Editing a nanobody against a winged-helix protein, one mutant at a time

The target is an ArnR1-like winged helix-turn-helix domain-containing protein from Candidatus Thorarchaeota.

Target sequence: MDFILQPSVWGILMELKWGDRFERDLIEKIPQEGIAFDEIRDRLLELGLVYRFRGGQNSPYLCLTDKGQLLMDRLIQAQDILDSDDSI

Starting nanobody, numbered here sequentially along the chain: QVKLEESGGGLVQAGRSLRLSCAASEHTFSRYLLGWFRQAPGKERESVAVITRRNGLTSYADSVKGRFTISRDNAKKTLYLQMNSLKPEDTAVYYCAAKREEATDFDSWGQGTQVTVSS

In silico complex, binder last:
Amino acid sequence: MDFILQPSVWGILMELKWGDRFERDLIEKIPQEGIAFDEIRDRLLELGLVYRFRGGQNSPYLCLTDKGQLLMDRLIQAQDILDSDDSI
Amino acid sequence: QVKLEESGGGLVQAGRSLRLSCAASEHTFSRYLLGWFRQAPGKERESVAVITRRNGLTSYADSVKGRFTISRDNAKKTLYLQMNSLKPEDTAVYYCAAKREEATDFDSWGQGTQVTVSS
Repeated sequence: MDFILQPSVWGILMELKWGDRFERDLIEKIPQEGIAFDEIRDRLLELGLVYRFRGGQNSPYLCLTDKGQLLMDRLIQAQDILDSDDSI
Repeated sequence: QVKLEESGGGLVQAGRSLRLSCAASEHTFSRYLLGWFRQAPGKERESVAVITRRNGLTSYADSVKGRFTISRDNAKKTLYLQMNSLKPEDTAVYYCAAKREEATDFDSWGQGTQVTVSS
């Protein structure tokens, strides 16, 4: 859980929540200081939250798995509860 | 397993167009990553184009960029490849393929359709 909540990891997962992305586009969103994109990707693969595919030459992309989608749906719901004034 | 069936191949003159179709027999078509591959005689099979399942992000081999367009129609369970400005180098058997998220590679393949481009 601590890994997923790190800002760069969360940022990547939030990008992927809205659609599949080329890795090169995700790399541009990561601060150069901190965890390298390759390390983040490899950990997300190991956790089963994403899958990777090389579609054309030199154009790999990253997609959420069904597990990753479910996790992000639940974490976003939790954040919405925290931010709500009218929590039931 | 998804069953895939290509159509639309044939003999065409260089500079002309063809549209390939790939029909799928599965109700879960929208859950697959899809692609077109081709194999020329004496060469290895190569990726031509891929389209993702969620937002339909596409990628292409450099040799076909700007000439070929991959698309999918989830309601019709059909994958398409629009091939414009065909060249003799495009001569090959074209295969559609599908990949489930749990698979390591494409795990469902059609039987292929021949495209022959004459000068």

Nothing below was measured: the structures are computed, and so is every outcome, by comparing how a structure prediction model rated the interfaces.

The first mutant carried two replacements, leucine 33 to alanine in CDR1 and lysine 99 to leucine in CDR3. The starting nanobody had no reliable modelled placement on the target, so the old residues' contacts are unknown. Incorporating the pair was predicted to boost affinity greatly, and the mutant became the best design so far. In its model, Ala33 rested against the target's Phe53, and Leu99 against Tyr51 and Phe53. Swapping a charged lysine for a greasy leucine probably suits those aromatic rings, but the two replacements were never separated.

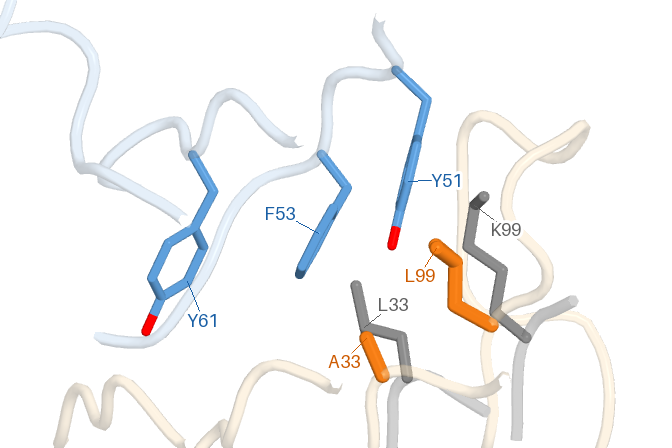
Leucine 33 to alanine and lysine 99 to leucine, with old side chains in gray, new ones in orange and the target's Tyr51, Phe53 and Tyr61 in blue. The close-ups each come from a single predicted structure, whose polar contacts are dashed; the description keeps to bonds found in a majority of the models.

Next came leucine 57 to arginine, in CDR2. Leu57 nestled against the target's Arg21, Phe22 and Tyr61, and its backbone hydrogen-bonded to Tyr61. When introduced into this binder, the replacement was predicted to impair binding severely, so it was dropped. The model no longer placed the nanobody with any confidence. A likely reason is that a positive charge sits poorly among aromatic rings and beside the target's own arginine.

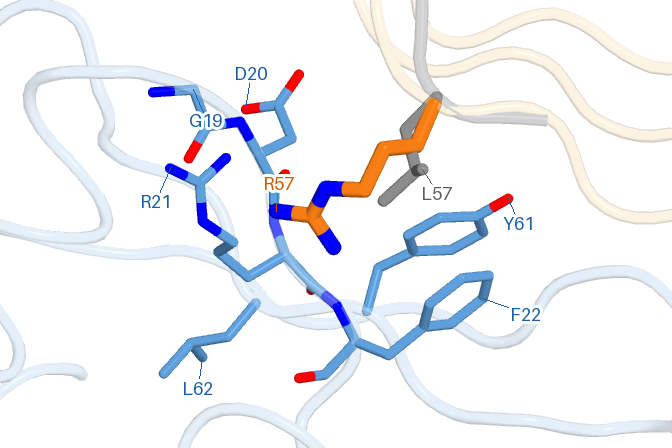
Leucine 57 to arginine, laid onto the earlier design's pose, near the target's Arg21, Phe22 and Tyr61.

Another change was made to the best design so far: threonine 52 to glycine, also in CDR2. Thr52 hydrogen-bonded to the target's Asp20 and packed against Asp20 and Tyr61. The predicted outcome for binding was a steep decline, and threonine stayed. No dependable pose remained. Glycine has no side chain with which to replace either the hydrogen bond or the packing, which may be the cause.

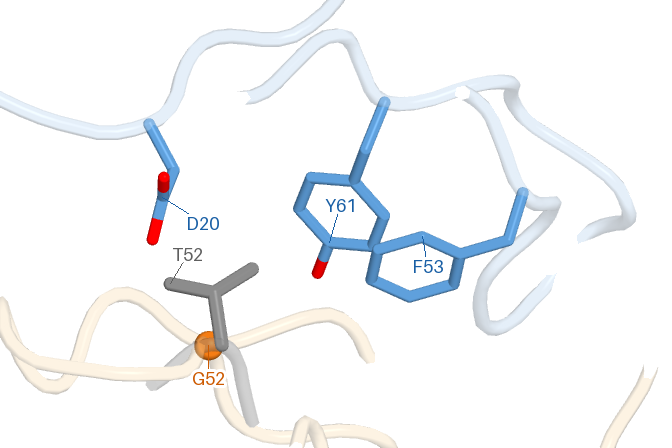
Threonine 52 to glycine, laid onto the earlier design's pose, near the target's Asp20 and Tyr61.

The following mutant paired arginine 53 to histidine with leucine 57 to asparagine. Arg53 formed a salt bridge with the target's Asp66, while Leu57 held the contacts already described. The double variant's predicted affinity for the target decreased sharply, and neither replacement was kept. The binding pose was lost. Asparagine is more polar than leucine and so probably a poorer partner for Phe22 and Tyr61, but the pair cannot show which replacement did the harm.

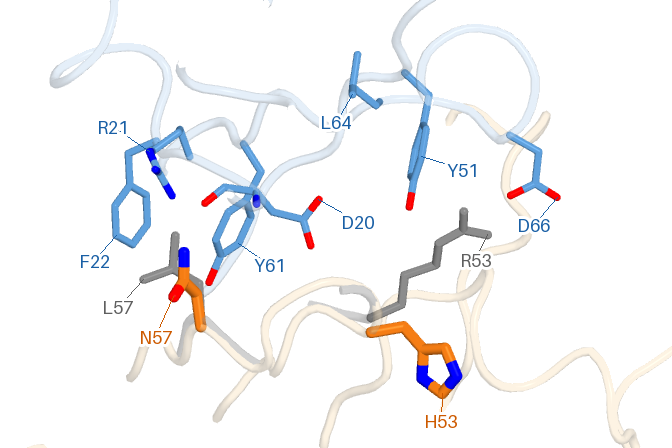
Arginine 53 to histidine and leucine 57 to asparagine, laid onto the earlier design's pose, near the target's Phe22, Tyr61 and Asp66.

Position 57 was then changed alone, leucine to phenylalanine, which kept a greasy side chain against Arg21, Phe22 and Tyr61 but made it a larger, aromatic one. Incorporating it was predicted to reduce affinity drastically, and leucine remained. Again the model gave no trustworthy placement. Since phenylalanine is also hydrophobic, greasiness alone does not seem to be enough here; the ring may simply be too big.

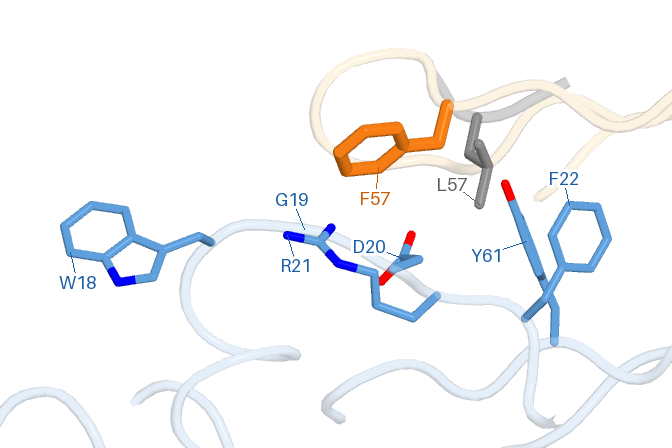
Leucine 57 to phenylalanine, near the target's Arg21, Phe22 and Tyr61.

Arginine 54 to histidine came next. Arg54 was a busy CDR2 residue: its side chain hydrogen-bonded to the backbone of the target's Leu16 and Lys17 and to Gln69, its backbone hydrogen-bonded to Asp20, and it packed against Asp20 too. When introduced into this binder, histidine was predicted to impair binding badly, and the best design so far was unchanged. The pose fell apart in the model. Histidine is shorter and usually less positively charged, so it probably cannot serve so many partners.

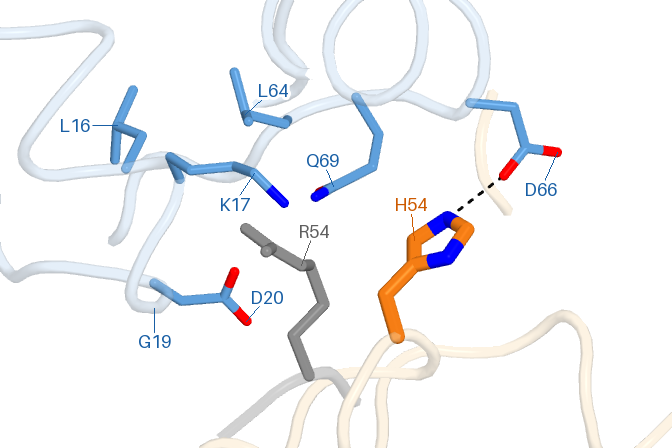
Arginine 54 to histidine, near the target's Leu16, Lys17, Asp20 and Gln69.

In CDR3, threonine 104 was changed to serine. Thr104 only grazed the target's Arg52 and Phe53. The predicted outcome for binding was a clear improvement, so serine was carried forward. Ser104 grazed the same two residues, and the listed contacts do not explain the gain.

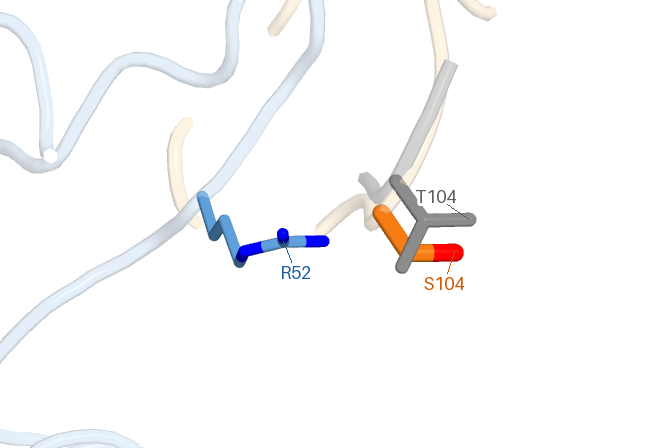
Threonine 104 to serine, near the target's Arg52.

The next mutant had asparagine 55 replaced by glycine. Asn55, in CDR2, packed against the target's Gly19 and Asp20, and its side chain hydrogen-bonded to the backbone of Asp20. The glycine variant's predicted affinity decreased greatly, and asparagine was retained. The nanobody no longer had a credible modelled position. The likely loss is that side-chain hydrogen bond, which glycine cannot make.

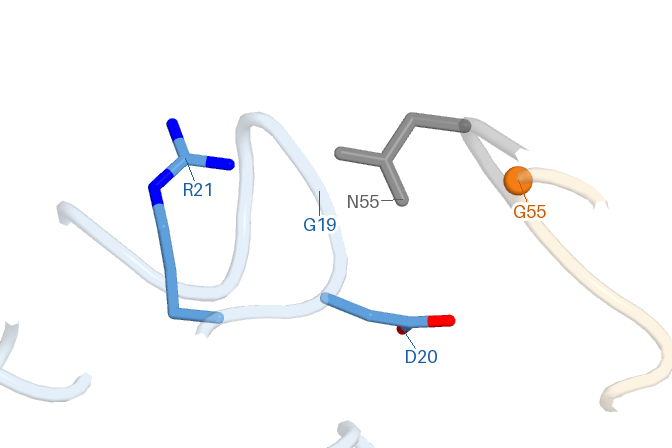
Asparagine 55 to glycine, near the target's Gly19 and Asp20.

Glutamate 101 to tyrosine followed, in CDR3. Glu101 packed against the target's Tyr51, Thr65 and Asp66 and hydrogen-bonded through its side chain to the backbone of Asp66, even though its negative charge lay close to that of Asp66. Incorporating tyrosine was predicted to reduce affinity severely, so glutamate stayed. No firm pose survived. Removing the like charge evidently did not compensate; tyrosine's bulky ring may not fit where glutamate did.

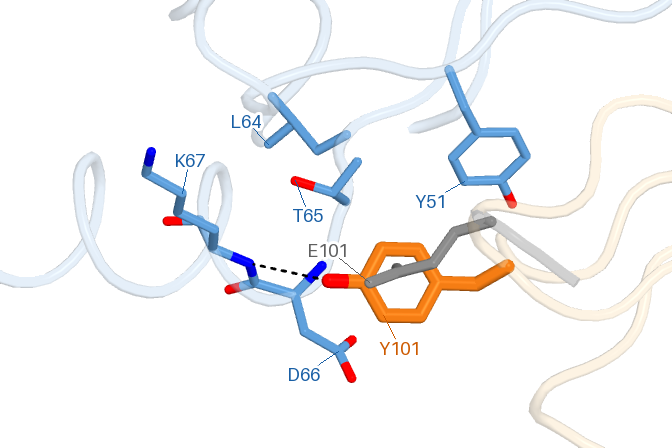
Glutamate 101 to tyrosine, near the target's Tyr51, Thr65 and Asp66.

Arginine 53 was then replaced on its own, with tyrosine, putting its salt bridge to Asp66 at stake. When introduced into this binder, tyrosine was predicted to impair binding strongly, and arginine was kept. Tyr53 merely skimmed the target's Asp20 and Tyr51. The binder's Ser47 gained a hydrogen bond to the backbone of Gly55, but Leu57 lost its backbone hydrogen bond to Tyr61 and Glu101 its packing on Asp66. The bulky ring may have disturbed these neighbours.

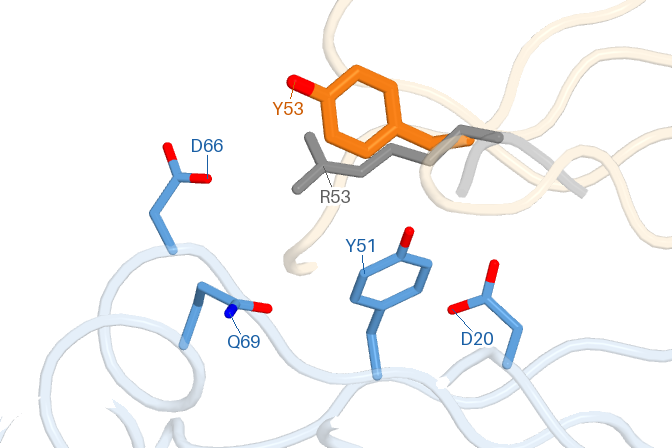
Arginine 53 to tyrosine, near the target's Asp20, Tyr51 and Asp66.

The same arginine was also changed to leucine, which likewise cannot form the salt bridge with Asp66. The predicted outcome for binding was essentially no change, and the best design so far kept its arginine. Leu53 had no steady contact with the target, and the binder's Arg31 lost a salt bridge with Asp66. Arg54 gave up its backbone hydrogen bond to Asp20 and its packing there but formed a salt bridge with the same residue, while Tyr32 packed on Tyr51 and Ser59 on Tyr61. These gains may have offset the losses.

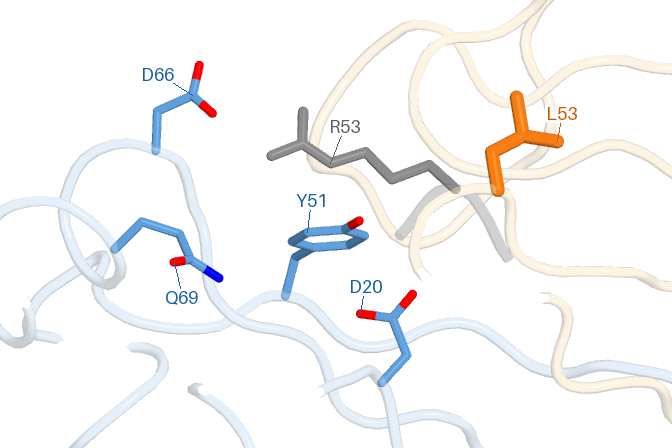
Arginine 53 to leucine, near the target's Asp20, Tyr51 and Asp66.

Glutamate 102 to glycine came next, in CDR3, where Glu102 had no steady contact with the target. The glycine variant's predicted affinity clearly increased, and it became the best design so far. Gly102 lightly touched the target's Tyr51 and Thr65. Elsewhere, the backbone of Val50 gained a hydrogen bond to Tyr61, and Arg53 one to Tyr51. Glycine's small size and flexibility may have let the loop settle better.

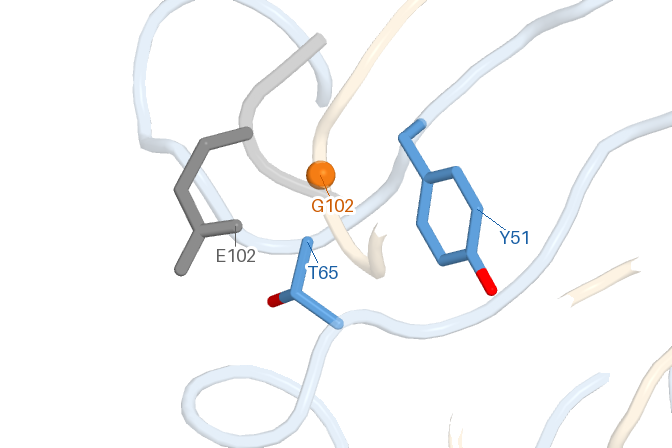
Glutamate 102 to glycine, near the target's Tyr51 and Thr65.

The next mutant combined leucine 57 to proline with serine 59 to glycine. Leu57 still packed on Arg21, Phe22 and Tyr61. Ser59 packed on the target's Phe22 and Gly56, its side chain hydrogen-bonded to the backbone of Gly56 and to Tyr61, and its backbone also bonded to Tyr61. Incorporating both was predicted to reduce affinity greatly, so neither was adopted. Pro57 kept its backbone hydrogen bond and its packing on Phe22 and Tyr61, but not on Arg21; Gly59 kept only its backbone bond. Val50 packed on Phe53 but lost its backbone bond to Tyr61, and Asn55 lost its packing on Gly19 and its bond to Asp20. Glycine's missing hydroxyl probably mattered, though the two effects cannot be separated.

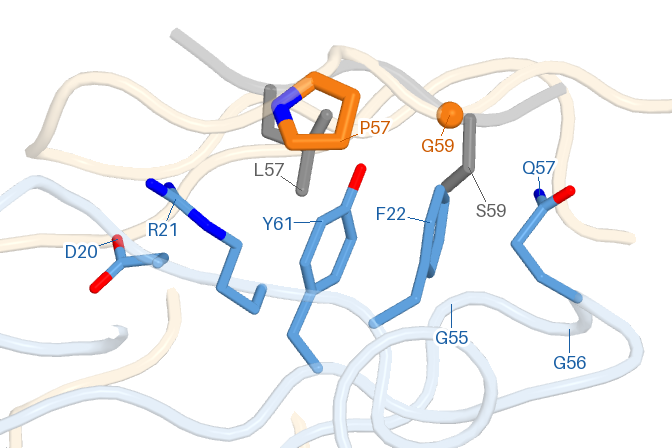
Leucine 57 to proline and serine 59 to glycine, near the target's Arg21, Phe22, Gly56 and Tyr61.

Threonine 58, between those two positions, was changed to leucine. Thr58 made only light contact with the target's Phe22 and Tyr61. When introduced into this binder, leucine was predicted to impair binding severely, and threonine remained. The model lost its grip on the pose. So few contacts explain little, though leucine's extra bulk may not be tolerated.

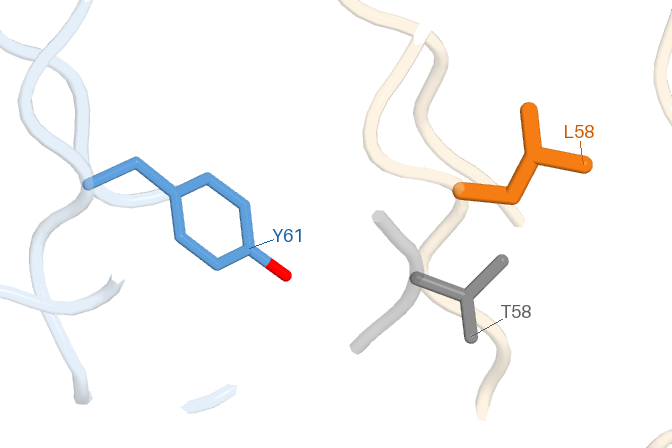
Threonine 58 to leucine, near the target's Tyr61.

Back in CDR1, alanine 33 was changed to isoleucine. Ala33 rested against the target's Phe53. The predicted outcome for binding was a large decline, and alanine stayed. Ile33 touched both Tyr51 and Phe53, and Ser47 gained a hydrogen bond to the backbone of Gly55. However, Val50 lost its backbone bond to Tyr61, and Arg54 its bonds to the backbone of Leu16 and Lys17. The larger side chain may have shifted the nanobody out of its better position.

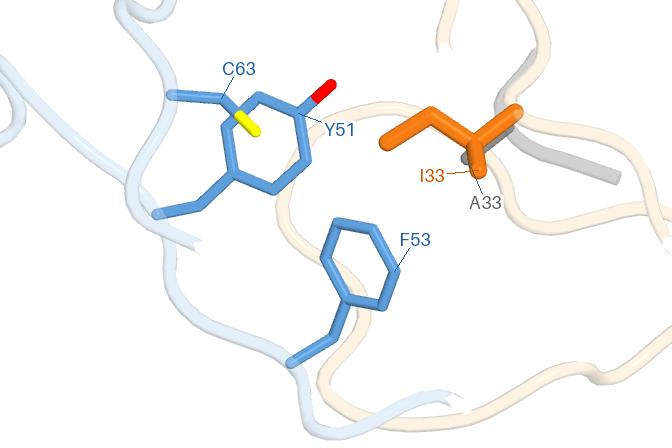
Alanine 33 to isoleucine, near the target's Tyr51 and Phe53.

Phenylalanine 106 to tyrosine, in CDR3, kept the ring but added a hydroxyl. Phe106 brushed against the target's Phe53 and Arg54. The tyrosine variant's predicted affinity decreased markedly, and phenylalanine was kept. No reliable pose was found. The added polar group may be unwelcome there, but such slight contacts do not account for so large an effect.

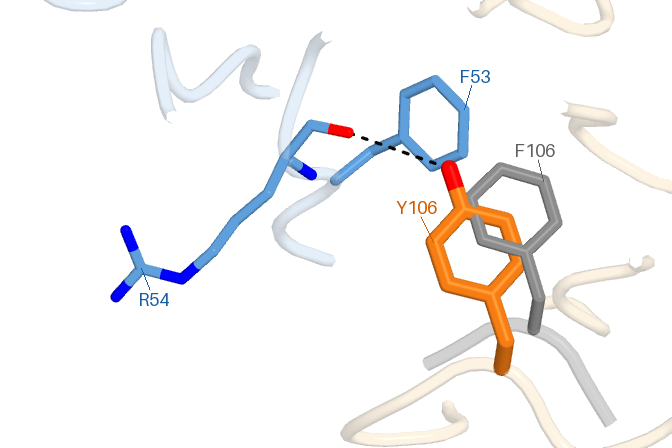
Phenylalanine 106 to tyrosine, near the target's Phe53 and Arg54.

Another double mutant joined valine 50 to serine with serine 59 to isoleucine. Val50 packed on the target's Gly55 and Tyr61 and hydrogen-bonded to Tyr61 through its backbone; Ser59 held its contacts with Phe22, Gly56 and Tyr61. Incorporating the pair was predicted to reduce affinity drastically, and both were rejected. The pose disappeared. The swap put a polar side chain where a greasy one had packed and removed a hydroxyl that had hydrogen-bonded, but the blame cannot be divided.

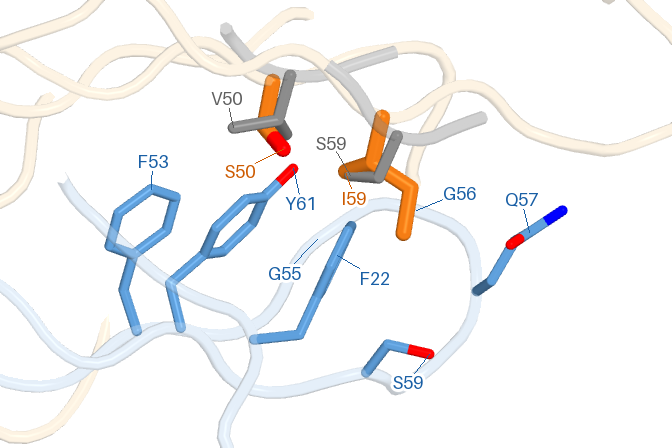
Valine 50 to serine and serine 59 to isoleucine, near the target's Phe22, Gly55, Gly56 and Tyr61.

The overall best design was therefore the mutant with glycine 102, which also carried alanine 33, leucine 99 and serine 104. It was predicted to bind far better than the starting nanobody, with a confident modelled interface.

Final sequence: QVKLEESGGGLVQAGRSLRLSCAASEHTFSRYALGWFRQAPGKERESVAVITRRNGLTSYADSVKGRFTISRDNAKKTLYLQMNSLKPEDTAVYYCAALREGASDFDSWGQGTQVTVSS

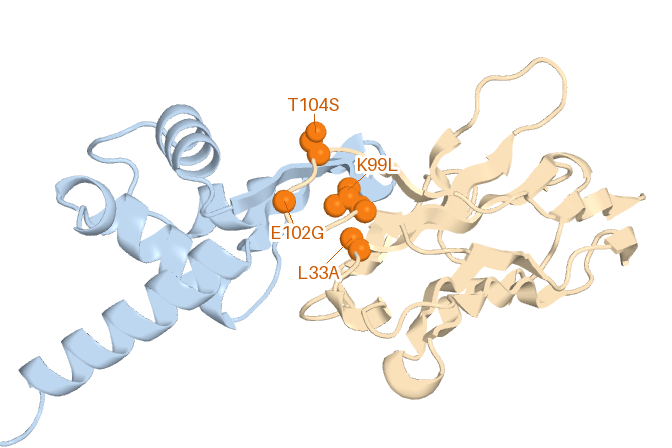
The whole final complex, with the target in pale blue, the binder in pale orange and the side chains that differ from the start as orange spheres.

What, then, does this target want from a binder? The predictions favor a CDR2 that carries most of the interface. Position 57 wants leucine: arginine and phenylalanine each failed alone, and asparagine and proline failed in pairs. Threonine 52 and asparagine 55 supply hydrogen bonds at Asp20, and glycine was a poor substitute for either. Arginine 54 reaches several partners that histidine apparently could not. Position 53 is more forgiving, since leucine matched arginine, but tyrosine did not. Threonine 58 should not become leucine. Valine 50 and serine 59 both look useful, although they were changed only in pairs.

Around that core, the predictions favor a small residue at position 33, where isoleucine touched more of the target yet fared much worse. Leucine 99 suits the aromatic patch of Tyr51 and Phe53, though its benefit was seen only together with alanine 33. In CDR3, they favor keeping glutamate 101 and phenylalanine 106, with glycine at 102 and serine at 104. The things to avoid are charge or extra bulk at position 57, lost hydrogen-bonding side chains facing Asp20, and the assumption that more contact at one position means a better interface overall.